User: The target is Endoribonuclease VapD 2, from bacteria: MYAILFELDTNCLNDNYEGNTYHNSYKLVNDFMIENGFTWKQGSVYFGGANIDAVTCVLVVQKLSKKYPWFSTCVKDVRMLRIEENNDLLPAIS

The starting minibinder is: NLFFRKFYKALYRVAKAVMEEKDEDASDKEIEKLYKKLAKVAKELEKDGSKKSQKNTKKKFRKILMGVSDDPDVQKLASLYVPALASIIDEPYQ

The two are predicted to dock like this:
Amino acid sequence: MYAILFELDTNCLNDNYEGNTYHNSYKLVNDFMIENGFTWKQGSVYFGGANIDAVTCVLVVQKLSKKYPWFSTCVKDVRMLRIEENNDLLPAIS
Amino acid sequence: NLFFRKFYKALYRVAKAVMEEKDEDASDKEIEKLYKKLAKVAKELEKDGSKKSQKNTKKKFRKILMGVSDDPDVQKLASLYVPALASIIDEPYQ
Repeated sequence: MYAILFELDTNCLNDNYEGNTYHNSYKLVNDFMIENGFTWKQGSVYFGGANIDAVTCVLVVQKLSKKYPWFSTCVKDVRMLRIEENNDLLPAIS
Repeated sequence: NLFFRKFYKALYRVAKAVMEEKDEDASDKEIEKLYKKLAKVAKELEKDGSKKSQKNTKKKFRKILMGVSDDPDVQKLASLYVPALASIIDEPYQ
């Protein structure tokens, strides 16, 4: 399983995203990632489905930056992680 | 073998992405030529899955992809797909 996670500079988004509020830029990225086979988990963390490999992760990030130029302009960090195990820890604090 | 069917599809997507970065109007014939180079290397891995063969396969993918073009933008993209393919090779089979 692969995950993509990123951090955007909100001051940069204020200057480069033409919408009324930079919060809408996060919705556009969310919709894009879901359309390309990812599931939103929390913040800007997206887990790929069973058929998402490392090549697809690179392709999807490239497509994202081409569709929304402000993404590449304002991204502080974007990375791909290979996840061996994904364990829910909520039961440990319930 | 399901792993290699998926792997060959990933190799074709890499060939297409790299060739289109070199020339956005890259022909199917040009893409197929790069794909065939990558697929030939993958066939060697399919015959011999040893750690030595895996290492050699990664080295050959690097040589092929980094040799597509001297254009810095193509080089940058190719340099991302090399570790992406290596990550797929390193996925557990068991």

Expert: All structures and binding outcomes here are computed predictions, with no experiment behind them.

User: Is the K9Q variant a better binder than the starting template?

Expert: No, they are predicted to be on par. Binder Lys9, in helix 1, makes no lasting contact with the target, and neither does glutamine.

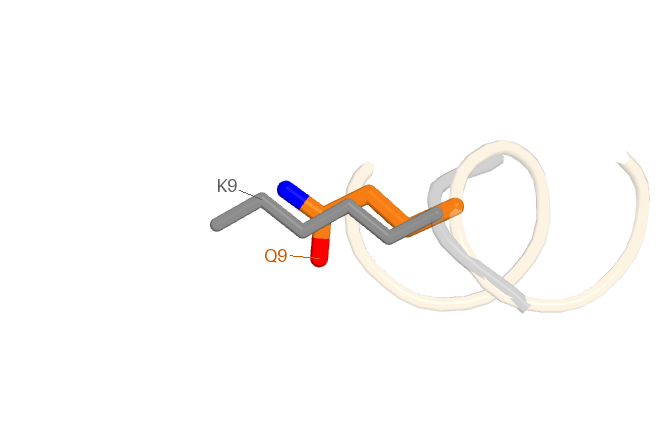
K9Q, with the old side chain gray and the new one orange; target residues, blue in close-ups, are too distant to appear. These views use one predicted model apiece and draw its polar contacts as dashes; the description keeps to bonds found in a majority of the models.

User: Would ordering Y81K give me a better binder?

Expert: No, expect a worse one. Binder Tyr81, in helix 4, rests against target Val55, Val58 and Leu59. With lysine there is no reliable pose, probably because a charged group suits this hydrophobic patch poorly.

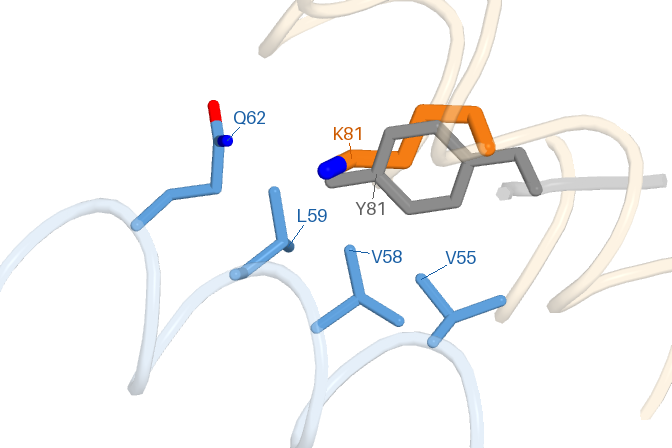
Y81K beside target Val55, Val58, Leu59 and Gln62.

User: Is complex formation favoured or disfavoured by K59R?

Expert: Neither, in the predictions. Binder position 59, in helix 3, does not engage the target as lysine or arginine.

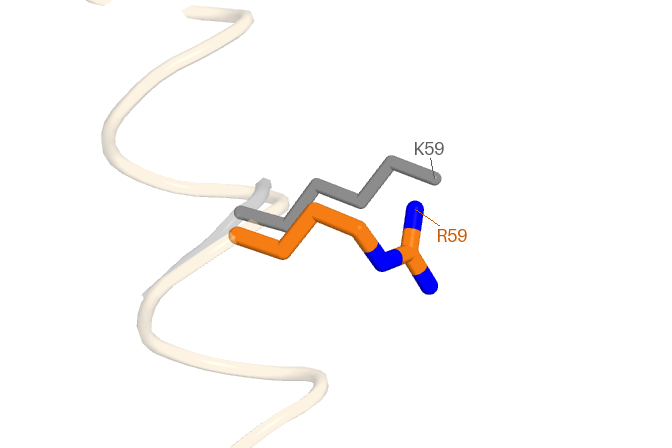
K59R, with no target residue near enough to draw.

User: Does the K6S variant bind better than the template?

Expert: No, it is predicted to bind more poorly. Binder Lys6, in helix 1, only grazes target Asn51, yet the serine variant cannot be placed with confidence. So faint a contact does not explain the loss.

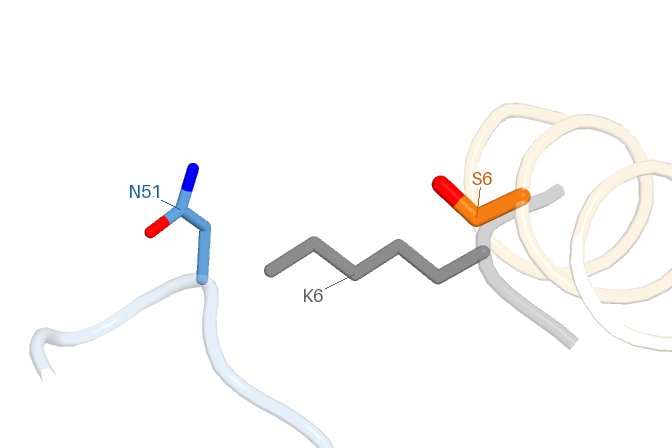
K6S beside target Asn51.

User: Would E21S give me a better binder than I have now?

Expert: No, a predicted equivalent. Neither Glu21 nor serine at this helix 1 position holds a target contact. Elsewhere, binder Arg13 loses its salt bridge to target Asp53 and binder Leu77 its packing against target Gln62, at no evident cost.

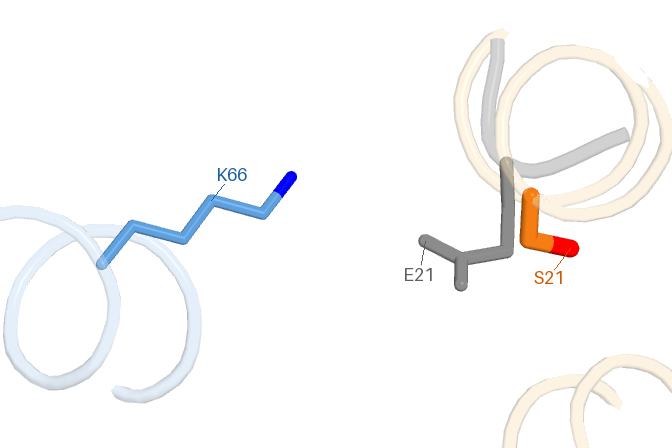
E21S near target Lys66.

User: Does Y81L favour or disfavour complex formation?

Expert: It is predicted to favour it, and this variant becomes the template. Binder Leu81 keeps tyrosine's contacts with target Val58 and Leu59 but gives up Val55. Helix 1 contacts shift too: binder Ala17 now meets target Leu59, and binder Glu21 gains a hydrogen bond to target Gln62 and a salt bridge to Lys66. Meanwhile, binder Ala10 and Arg13 stop packing against target Val55 and Leu59, respectively. A smaller hydrophobic side chain may let both helices settle more comfortably.

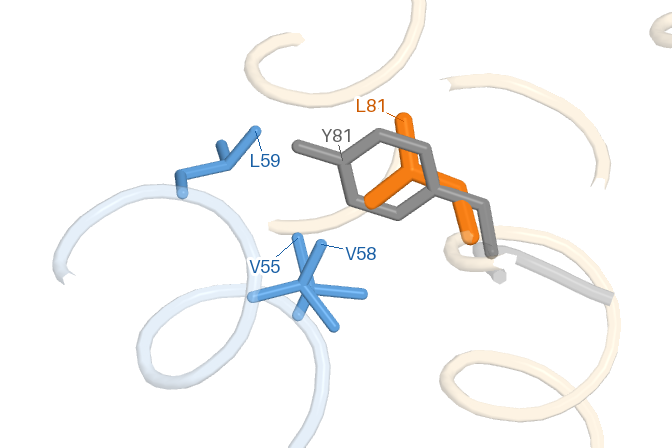
Y81L against target Val55, Val58 and Leu59.

User: Is the K55E variant better than this new template?

Expert: No, their modelled binding is on par. Binder position 55, in helix 3, has no stable target contact with either charge, though binder Arg13 regains its packing against target Leu59.

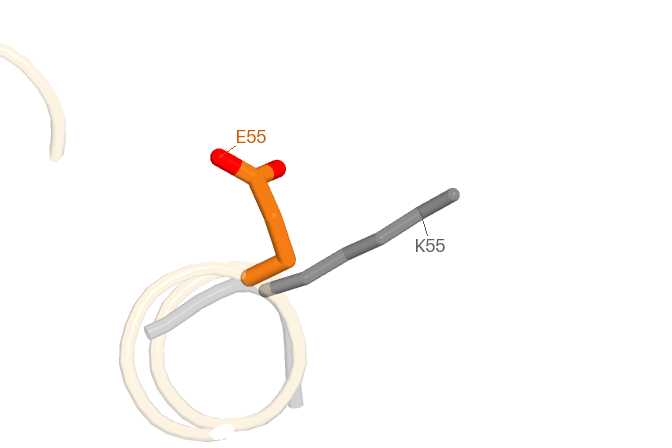
K55E, with no target residue within drawing range.

User: Would ordering R5K get me a better binder?

Expert: No, expect an equivalent one. The substitution keeps the positive charge in binder helix 1, and neither side chain engages the target.

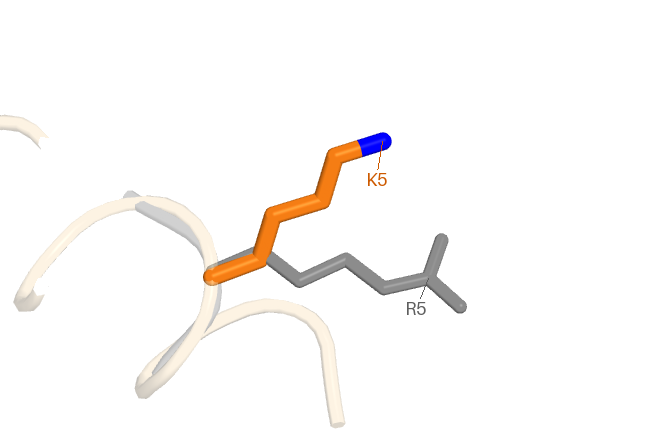
R5K, with no target residue close enough to show.

User: Is complex formation favoured or disfavoured by L81P?

Expert: Strongly disfavoured, by prediction. Binder Leu81 sits against target Val58 and Leu59, whereas proline leaves no dependable pose. Proline lacks the backbone NH needed for helical hydrogen bonding, so it probably distorts helix 4 as well as removing leucine's packing.

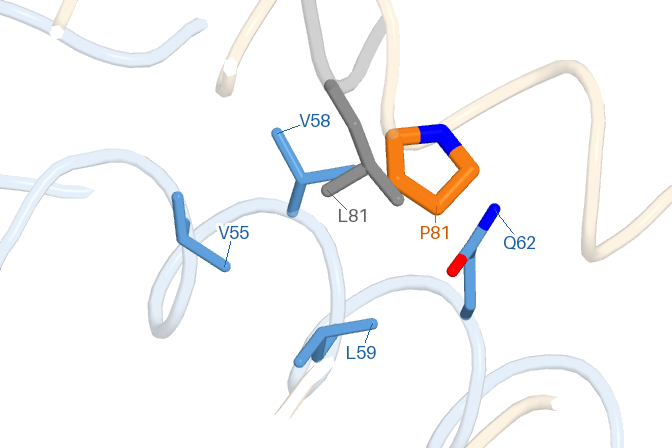
L81P beside target Val55, Val58, Leu59 and Gln62.

User: Is the P92H variant a better binder than the template?

Expert: Yes, it is the better predicted binder and becomes the template. Binder Pro92, in helix 4, only brushes target Arg82, and histidine has no persistent contact, so contacts do not account for the gain. Removing proline might help the end of the helix.

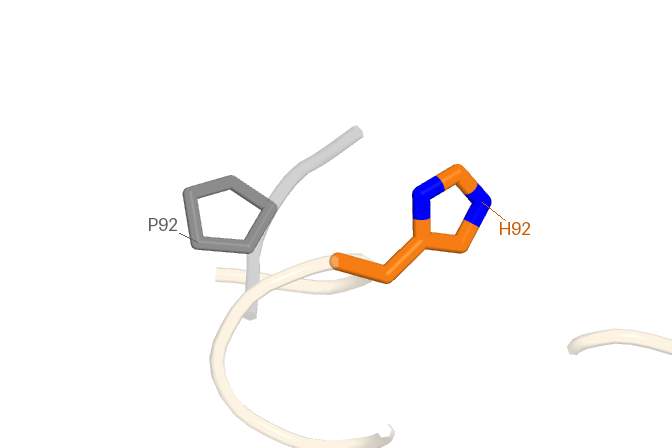
P92H, with the old binder laid onto the new pose and no target residue close enough to draw.

User: Would L77V give me a better binder?

Expert: No, a worse one is predicted. Binder Leu77, in helix 4, lies against target Gln62, which the shorter valine scarcely reaches. Binder Ala17 and Leu80 also lose their packing against target Leu59 and Val58, respectively, and binder Glu21 loses its hydrogen bond to target Gln62. Leucine may help seat this whole region.

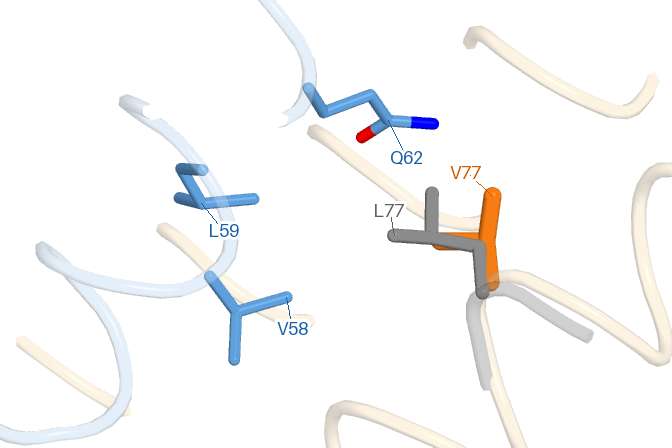
L77V near target Val58, Leu59 and Gln62.

User: Does R13K favour or disfavour the complex?

Expert: Neither; predicted formation is unaffected. In this template, binder Arg13 in helix 1 hydrogen-bonds to target Thr56 and leans on Leu59. Lysine only skims both, suggesting that those interactions are dispensable.

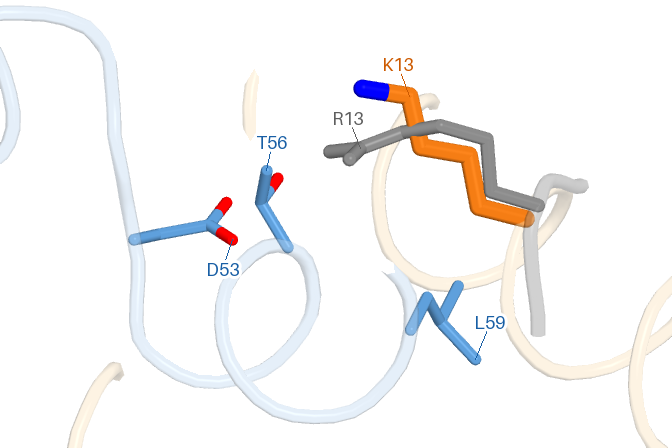
R13K near target Asp53, Thr56 and Leu59.

User: Does the L80A variant bind better than the template?

Expert: Yes, it is predicted to, and it becomes the template. Binder position 80, in helix 4, contacts target Val58 as either leucine or alanine. The contacts give no clear explanation, although less bulk may allow an easier fit.

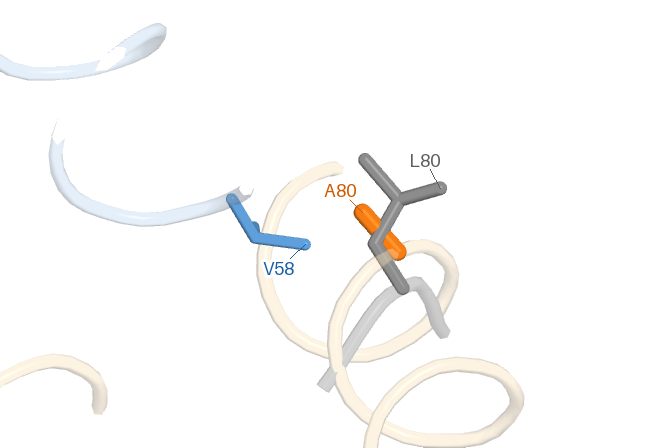
L80A against target Val58.

User: Would ordering R13K on this template give me a better binder?

Expert: No, expect an equivalent one again. Here binder Arg13 forms a salt bridge with target Asp53 and a hydrogen bond to Thr56. Lysine trades these for glancing contacts with target Val55, Thr56 and Leu59, so even the salt bridge seems to add little. The template keeps arginine.

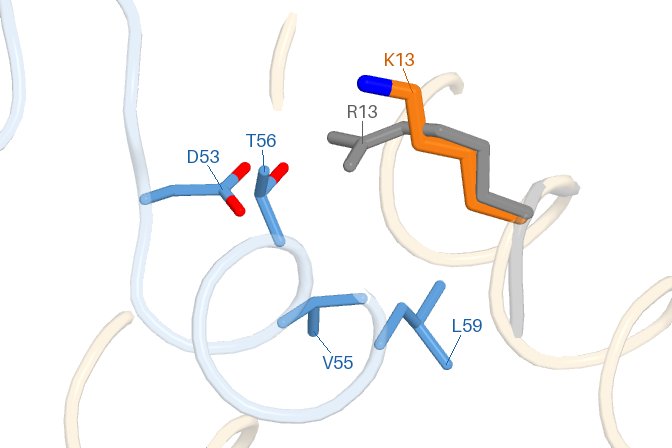
R13K near target Asp53, Val55, Thr56 and Leu59.

User: Is complex formation favoured or disfavoured by L85V?

Expert: Neither, as modelled. Binder Leu85, in helix 4, presses against target Val55, while valine hardly meets it. Other binder residues also cover that target side chain, which may explain the tolerance. Leucine stays.

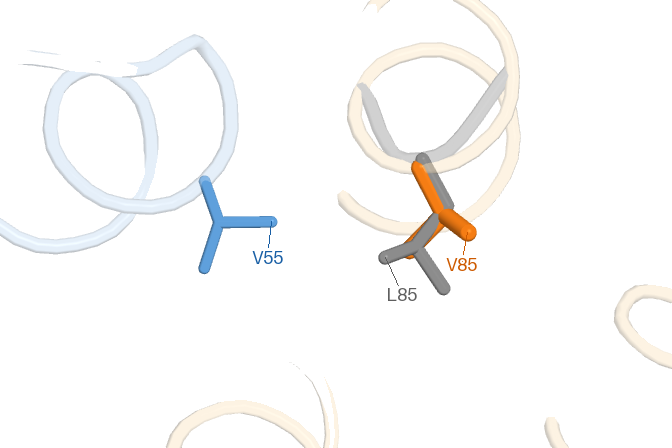
L85V beside target Val55.

User: Is the A84L variant a better binder than the template?

Expert: No, it is predicted to be far poorer. Binder Ala84, in helix 4, nestles against target Ala54 and Val55, and with leucine no convincing complex emerges. The helix probably approaches too closely here to accommodate a large side chain, even a hydrophobic one.

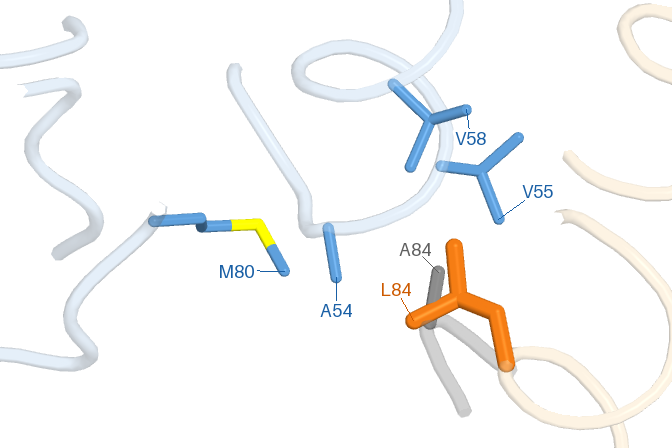
A84L among target Ala54, Val55, Val58 and Met80.

User: Would ordering R13K/K76G/E91K give me a better binder?

Expert: Yes, a better one is predicted, and all three substitutions enter the template. Binder Lys13 again exchanges arginine's bonds to target Asp53 and Thr56 for light contacts. In helix 4, binder position 76 engages the target as neither lysine nor glycine. Binder Lys91 loses glutamate's hydrogen bond to target Tyr2 but still lies along Tyr2 and Arg82.

Nearby, binder Ser87 gains packing against target Tyr2 and a hydrogen bond to Arg82, and binder Ile88 gains contact with target Ala54. A closer fit at this end of the helix may explain the improvement. R13K alone is neutral, but no variant isolates the other two, so no single substitution earns the credit.

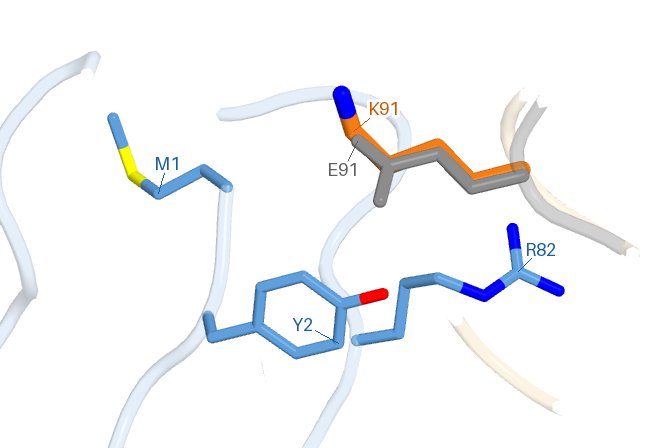
E91K beside target Met1, Tyr2 and Arg82.

User: Does L77Q favour or disfavour complex formation?

Expert: It is predicted to disfavour it. Binder Gln77 replaces leucine's packing against target Gln62 with a hydrogen bond, but binder Glu21 loses its own bond to that residue. Binder Ala17 and Ala80 also come away from target Leu59 and Val58, respectively. The losses resemble those with valine, suggesting that both leucine's reach and its nonpolar shape matter.

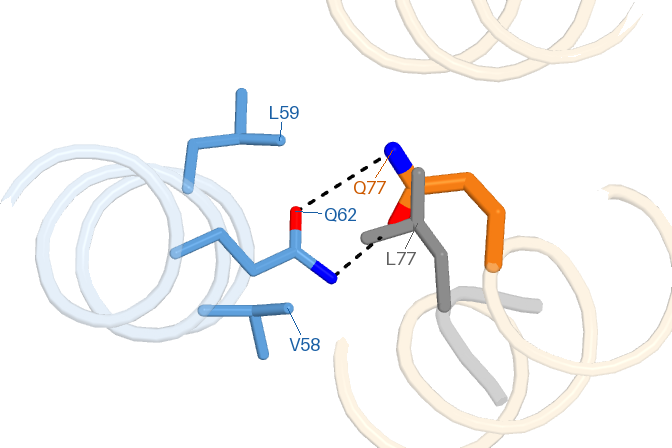
L77Q near target Val58, Leu59 and Gln62.

User: Which design is best overall, and what does this target want?

Expert: The best carries R13K/K76G/L80A/Y81L/E91K/P92H and is predicted to bind far better than the start, with a confidently modelled interface: NLFFRKFYKALYKVAKAVMEEKDEDASDKEIEKLYKKLAKVAKELEKDGSKKSQKNTKKKFRKILMGVSDDPDVQGLASALVPALASIIDKHYQ

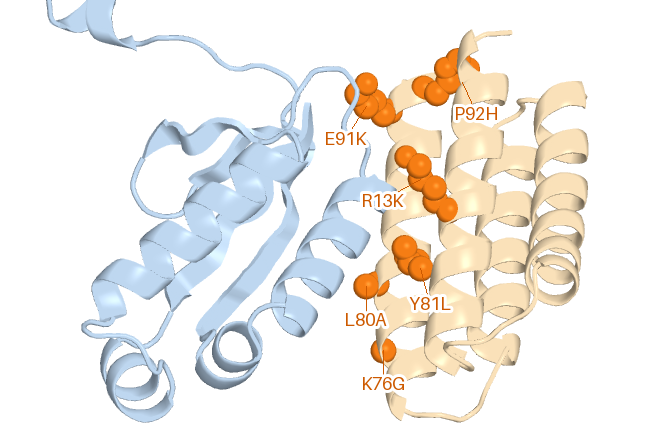
The whole final complex, with the target pale blue, the binder pale orange and side chains that differ from the start as orange spheres.

The predictions favour a mostly hydrophobic face on binder helix 4, with side chains sized to fit. They prefer leucine at binder position 81 against target Val58 and Leu59, and leucine at 77 against target Gln62. Small alanines suit binder position 80, against target Val58, and 84, against target Ala54 and Val55. Binder Val14, Leu85 and Ile88 also cover target Val55, with valine tolerated at 85, while binder Ala17 meets target Leu59.

Polar contacts flank this patch: binder Glu21 pairs with target Gln62 and Lys66, while binder Ser87 hydrogen-bonds to target Tyr2 and Arg82, with binder Lys91 packed alongside. Binder position 13 accepts arginine or lysine, and the substitutions tried at 5, 9, 55 and 59 make little difference.

In the binder, the predictions argue most strongly against proline at 81 and leucine's bulk at 84. They also disfavour lysine at 81, valine or glutamine at 77, and serine in place of Lys6.